Nanobody swaps against a Heliomicrobium HPt domain

A helix-borne phenylalanine stands out at this site on the target, an HPt domain-containing protein from Heliomicrobium. Around it lie other greasy side chains, a methionine-bearing loop and some charged residues. Every structure and outcome here is computed, with no measured affinity behind it.

Target sequence: MSFVLSEAAASLMLTPEEFREALAIFFEEAENTLAGIDEALPNGDGKALKALLHDLKGSAFNFRVDDVGEMARSLEACALSGDLEQICRELPNLRGELARIKALVDL

Starting nanobody: QVQLVESGGGLVQAGGSLRLSCAASGISISSSLMAWYRQDPGKQRALVARINLKGNAGYDDSVKGRFTISRDNAKNTVHLQMNSLKPEDTAVYYCNALDLSTVKDYWGQGTQVTVSS

In silico complex, binder last:
């Protein structure tokens, strides 16, 4: 389940450098999504939370950031069931994994 | 809205050929990884062929030497030339675009390919 840059890039038929460029866009979009989640949580906006987590899940799996994808899937289910406390509790783990991968690829 | 429309499927005898086409609108495929997948009933979609932005292609082992993926960025289309078709190639074939500029992917509706013995 660990992210390996060269394997992820090869699965998309990209060089590691081409893939890093795409990952930079992914991380920028993920940061925007996280900002939206930070806004939606205090308002209890489960519909917005579900949509944001669904988008993050899709893009994470597309770019082989699978641990984030699985976390987003789990939190999307929490948004559907209204368990906002679980989202608050687990969101730091998701942020941590994003930060770890970003550092790993020098972004 | 982004739309991928597959065409060219149908019924063909084993050993025959088909050429699938995927016409994209709402995006320029020049910034996308393009792929063909196929799906048997009750199974997950399986990658058949992928072509990167530079035109380099990769294939599933079961179709190497028989199938060729190509892209025409000027016409905004992708093709799958399928030669020496076998009954086990029978499936619904889907076009997929992963747009690297937005990190979003898109799917077509699928086209049926049926290979009779």
């Amino acid at each position: 389940m660990s992210f390996v840059l060269s394997e992820a890039a090869a699965s998309l038929m990209l060089t590691p450098e081409e893939f890093r460029e795409a990952l930079a866009i992914f991380f920028e979009e993920a940061e925007n999504t996280l900002a939206g989640i930070d806004e939606a949580l205090p308002n209890g906006d489960g519909k917005a939370l579900k949509a944001l987590l669904h988008d993050l899940k899709g893009s994470a799996f597309n770019f082989r950031v699978d641990d984030v994808g699985e976390m987003a899937r789990s939190l999307e289910a929490c948004a559907l069931s209204g368990d906002l406390e679980q989202i608050c509790r687990e969101l730091p783990n998701l942020r941590g994994e994003l930060a770890r991968i970003k550092a790993l690829v020098d972004l | 809205q982004v739309q991928l429309v597959e065409s060219g499927g149908g019924l063909v005898q084993a050993g025959g050929s088909l050429r699938l086409s995927c016409a994209a609108s709402g995006i320029s495929i020049s910034s996308s990884l393009m792929a063909w997948y196929r799906q048997d009933p009750g199974k997950q979609r399986a990658l058949v062929a992928r072509i990167n932005l530079k035109g380099n292609a990769g294939y599933d082992d079961s179709v190497k030497g028989r199938f060729t993926i190509s892209r025409d960025n000027a016409k905004n289309t992708v093709h799958l030339q399928m030669n020496s078709l076998k009954p086990e190639d029978t499936a619904v074939y889907y076009c997929n675009a992963l747009d690297l500029s937005t990190v979003k992917d898109y799917w077509g509706q699928g086209t049926q390919v049926t290979v009779s013995s």

Numbering runs sequentially along each chain, without an antibody scheme. Every swap is in the nanobody, and each mutant is compared with the parent sequence, the best design so far.

1. Problem: What does Val103Tyr do in CDR3? Solution: It brings a large predicted loss. Valine nestles against the target's Ile25, Phe26, Glu29, Ser59 and Phe63, whereas the mutant cannot be placed reliably. A tyrosine ring probably needs more room than this spot offers.

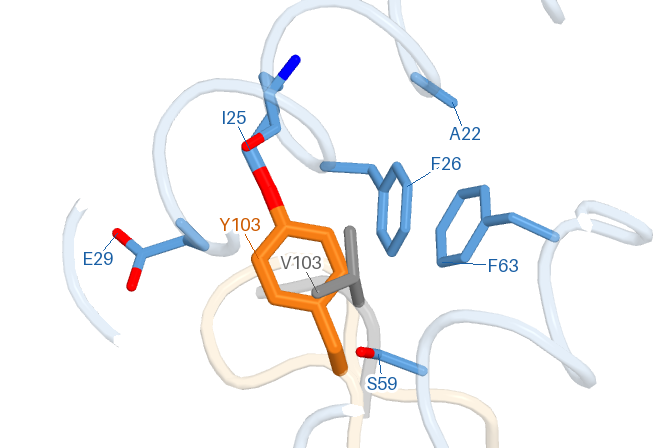
Val103Tyr near target Ile25, Phe26, Glu29 and Phe63, with the old side chain gray, the new one orange and target residues blue. These views use one predicted model apiece and draw its polar contacts as dashes; the text follows the consensus of the predictions, so the two can differ.

2. Problem: How does Ser101Glu fare in the same loop? Solution: Predicted binding is essentially unchanged. Serine and glutamate both just graze target Ile25, and the added charge finds no partner. The parent sequence stays.

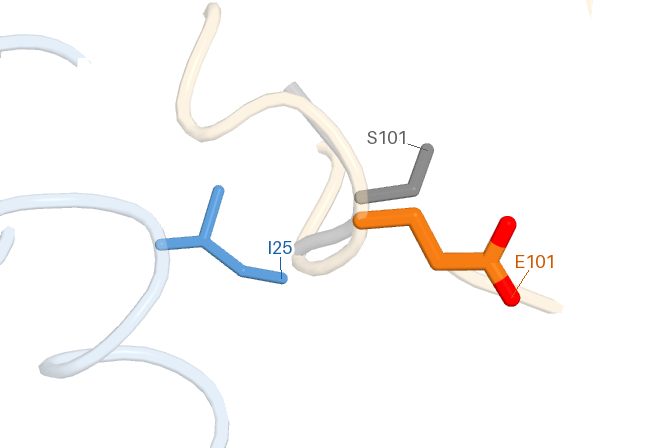
Ser101Glu beside target Ile25.

3. Problem: What about Ser101Leu? Solution: This mutant is a poorer predicted binder. Serine's faint touch on target Ile25 gives way to an uncertain pose. Since the longer glutamate is tolerated, size alone is an unlikely cause, and the contacts do not explain the loss.

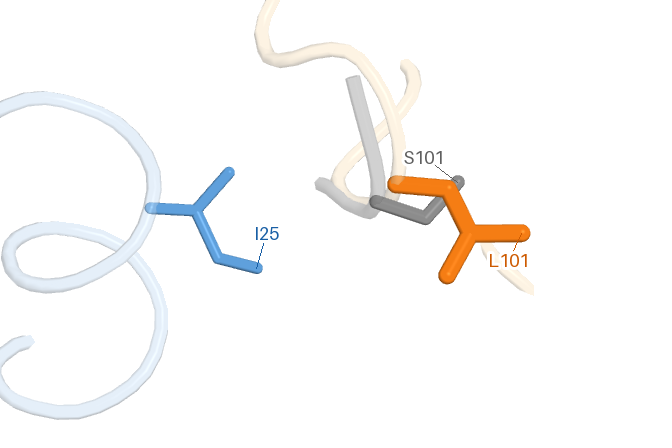
Ser101Leu laid onto the parent's pose, beside target Ile25.

4. Problem: What follows from Gly58Lys/Val103Phe, in CDR2 and CDR3? Solution: A predicted loss. In the parent, Gly58 brushes target Met13 and Val103 sits against the patch around target Phe63, but the mutant has no dependable placement. Another ring at 103 may crowd that patch, though the lysine could share the blame.

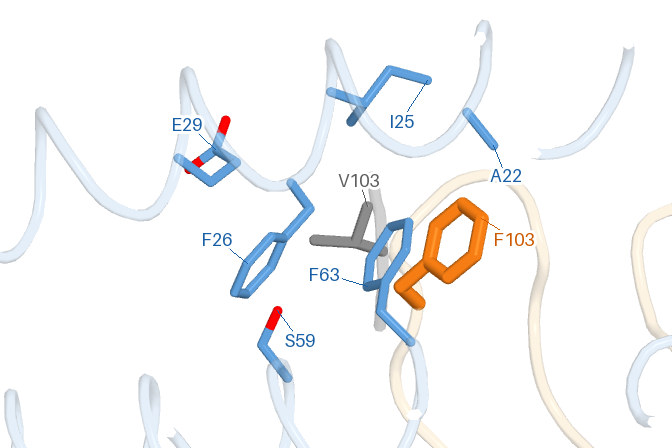
Val103Phe near target Ile25, Phe26, Glu29 and Phe63.

5. Problem: How does the CDR2 pair Leu53Lys/Gly58Glu compare? Solution: It is a better predicted binder and becomes the parent sequence. Position 53 makes no lasting contact with either side chain. Glu58 rests against target Met13, which glycine hardly reaches, and the binder's Asn52 now leans on that methionine too. Covering Met13 plausibly helps, although neither swap is tested alone.

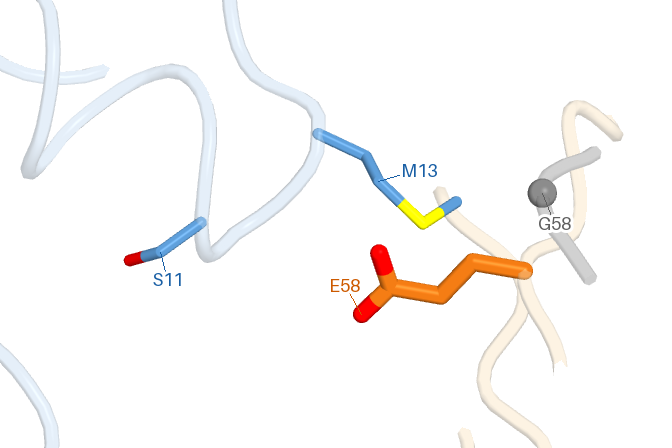
Gly58Glu near target Ser11 and Met13.

6. Problem: What happens with Thr102Ser in CDR3? Solution: The prediction holds about level. Both side chains skim target Ile25 and Glu29, so threonine's extra methyl group seems to contribute little. The swap is not kept.

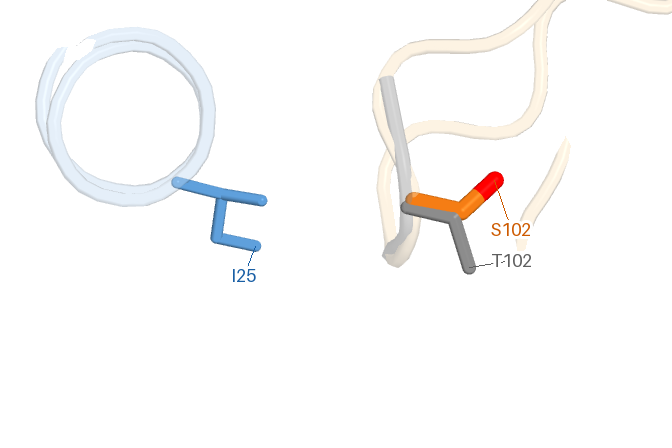
Thr102Ser beside target Ile25.

7. Problem: What comes of Ser101Ala/Val103Ile? Solution: The result is a predicted loss. Alanine grazes target Ile25 as serine does, and isoleucine meets the same Ile25, Phe26, Glu29 and Phe63 as valine. Extra bulk at 103 may be unwelcome, but the unchanged contacts do not settle the cause.

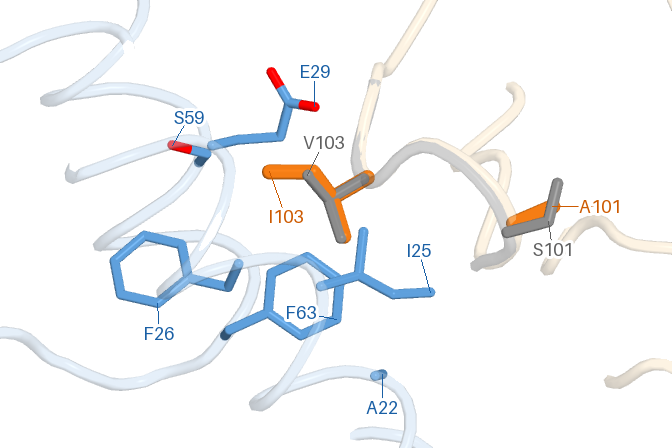
Ser101Ala/Val103Ile near target Ile25, Phe26, Glu29 and Phe63.

8. Problem: What is the effect of Leu100Phe in CDR3? Solution: A large predicted gain makes this the new parent sequence. Leucine contacts target Leu14 and Phe63; phenylalanine keeps both and also reaches Leu12 and Ala22. The binder's Leu33 picks up target Met13 as well. The broad ring likely fills a hydrophobic hollow that leucine only partly occupies.

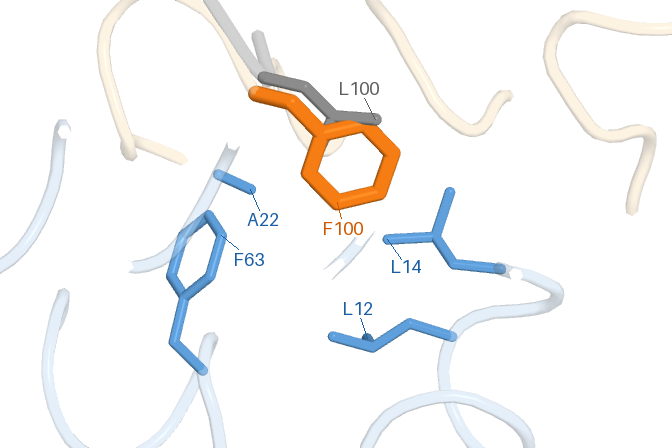
Leu100Phe among target Leu12, Leu14, Ala22 and Phe63.

9. Problem: How does Leu33Phe fare in CDR1? Solution: The mutant is a much poorer predicted binder. Leu33 lies against target Leu12 and Met13, and with phenylalanine no trustworthy pose emerges. Both side chains are hydrophobic, which suggests that shape matters beside this target loop.

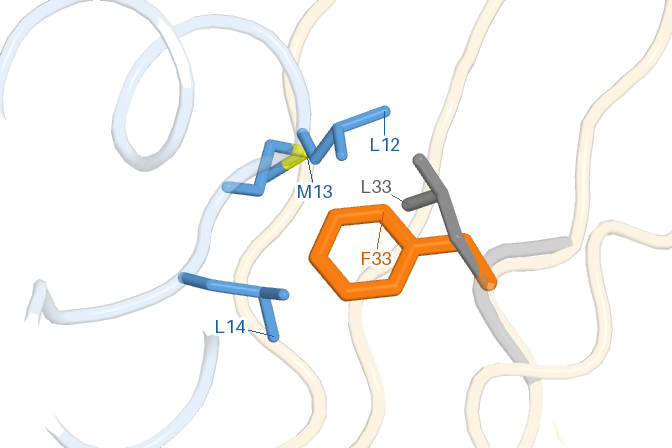
Leu33Phe laid onto the parent's pose, near target Leu12, Met13 and Leu14.

10. Problem: What does Lys54Leu/Val103Pro do across CDR2 and CDR3? Solution: It produces a large predicted loss. Lys54 forms a salt bridge with target Glu18, while leucine has no steady partner. Proline retains valine's contacts with target Ile25, Phe26, Glu29 and Phe63. The missing charge pair is a plausible cause, but proline may also strain the loop.

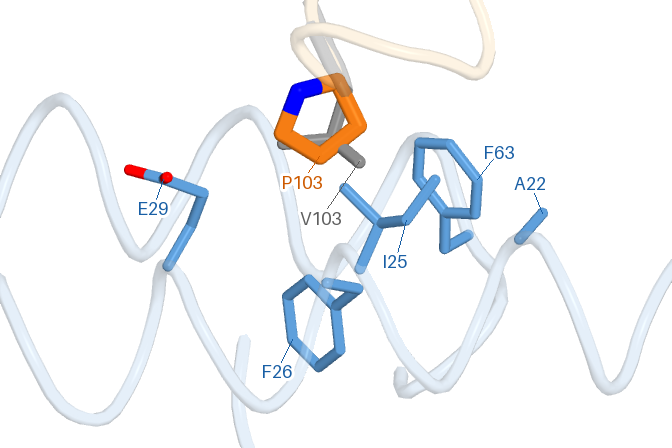
Val103Pro near target Ile25, Phe26, Glu29 and Phe63.

11. Problem: What about Val103Ala/Asp105Glu in CDR3? Solution: This pair yields a predicted gain and is carried forward. Alanine stays against target Ile25, Phe26 and Phe63 but lets go of Glu29, which now forms a salt bridge with the binder's Lys104. Glu105 keeps aspartate's hydrogen bond to target Asn62, without the accompanying packing. The loop may settle so that the charges can pair, though neither swap can be credited separately.

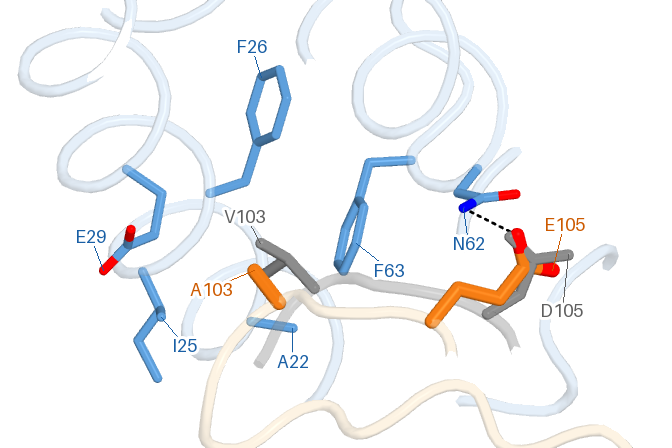
Val103Ala/Asp105Glu near target Ile25, Phe26, Glu29, Asn62 and Phe63.

12. Problem: How does Phe100His/Ala103Leu compare? Solution: It is a far poorer predicted binder. Histidine holds target Leu14 and Phe63 but loses Leu12 and Ala22. Leucine adds contact with target Glu29 and Ser59, plus a backbone hydrogen bond to Asn62. Yet the binder's Lys104 loses its salt bridge and Glu105 its hydrogen bond. Binder Arg50 also leaves the like-charged target Arg64, evidently without making up the difference. A more polar ring at 100 and greater bulk at 103 could both contribute.

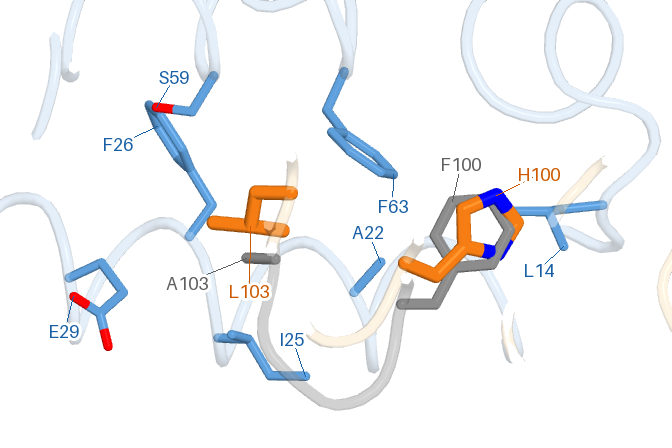
Phe100His/Ala103Leu near target Leu14, Ala22, Ile25, Phe26 and Phe63.

13. Problem: What follows from Leu33Phe/Ser101Asp? Solution: The predicted loss is large. The nanobody adopts a different pose, in which position 33 trades target Leu12 for Leu14 and Glu18, and position 101 loses its slight touch on Ile25. Leu33Phe fares badly alone, making it the likelier cause.

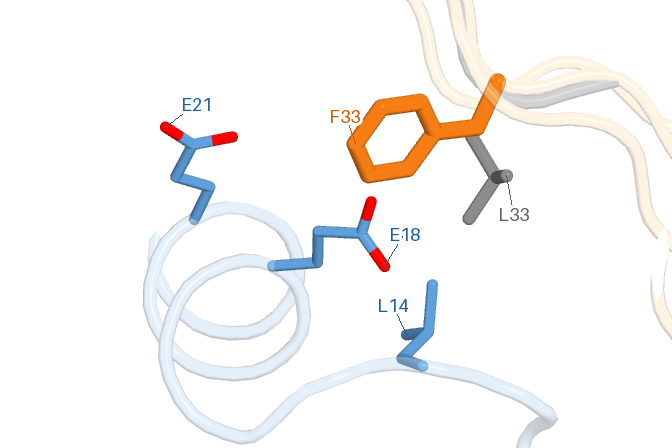
Leu33Phe near target Leu14, Glu18 and Glu21, with the old binder laid onto the new pose.

14. Problem: What happens with Leu33Ile/Ser101Arg? Solution: A much poorer predicted binder results. The parent's Leu33 rests on target Leu12 and its Ser101 skims Ile25, but the mutant's placement is unresolved. Isoleucine branches closer to the backbone than leucine and may fit badly, although arginine's part cannot be separated out.

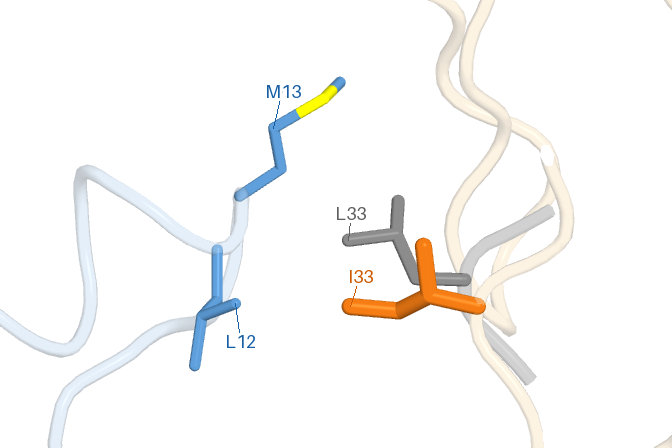
Leu33Ile near target Leu12 and Met13.

15. Problem: What comes of Leu33Ile/Phe100Gly? Solution: The pair causes a large predicted loss, with no reliable pose. Glycine removes the ring that spans target Leu12, Leu14, Ala22 and Phe63, while isoleucine reshapes another partner of Leu12. Emptying that hollow is probably costly, but either swap may be responsible.

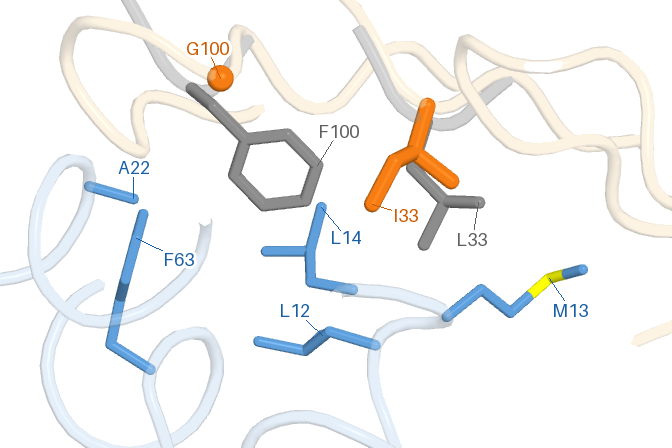
Leu33Ile/Phe100Gly laid onto the parent's pose, near target Leu12, Leu14, Ala22 and Phe63.

16. Problem: How does Lys53Arg/Glu105Tyr fare in CDR2 and CDR3? Solution: This mutant is a far poorer predicted binder. In the parent, Lys53 lightly brushes target Leu14 and Glu18, and Glu105 hydrogen-bonds to Asn62; the mutant cannot be positioned with confidence. Arginine preserves the charge at a marginal position, so replacing the acid with a bulky ring is the more suspect change, though unproven.

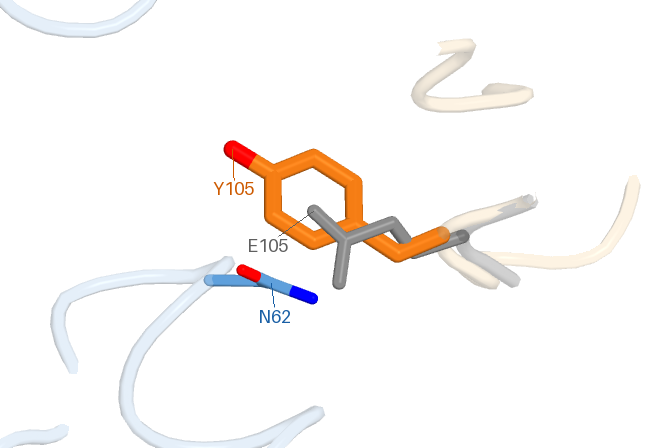
Glu105Tyr laid onto the parent's pose, beside target Asn62.

The best design overall is mutant 11, which carries Leu53Lys/Gly58Glu/Leu100Phe/Val103Ala/Asp105Glu. It is a far better predicted binder than the starting nanobody, with a confidently modelled interface.

Final sequence: QVQLVESGGGLVQAGGSLRLSCAASGISISSSLMAWYRQDPGKQRALVARINKKGNAEYDDSVKGRFTISRDNAKNTVHLQMNSLKPEDTAVYYCNALDFSTAKEYWGQGTQVTVSS

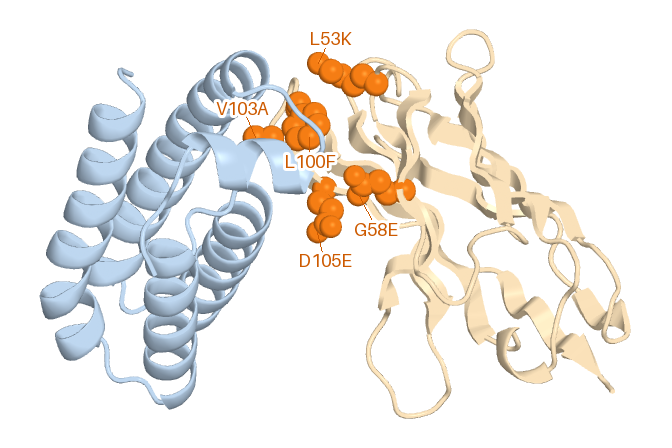
The whole final complex, with the target pale blue, the binder pale orange and side chains that differ from the start as orange spheres.

What does this target want from a binder? The predictions favor a hydrophobic center supplied by CDR3: phenylalanine at 100 across target Leu12, Leu14, Ala22 and Phe63, Leu98 against target Asn62 and Phe63, and a small residue such as alanine at 103 beside target Ile25, Phe26 and Phe63. Along the target's loop, they favor leucine at 33 against Leu12, with the binder's Arg50, Asn52 and Glu58 gathered around Met13. Arg50 and Asn52 also hydrogen-bond to the backbone of target Ser11 and Met13, respectively.

Around that center, the favored design pairs Lys54 with target Glu18, Lys104 with target Glu29, and an acid at 105 with target Asn62. Positions 101 and 102 offer little contact, and serine or threonine serves there, although 101 does not accept everything. The clearest things to avoid are tyrosine at 103, phenylalanine at 33 and leucine at 101. On the weaker evidence of paired swaps, the predictions also disfavor other bulky residues or proline at 103, isoleucine at 33, histidine or glycine at 100, and loss of the charges at 54 and 105.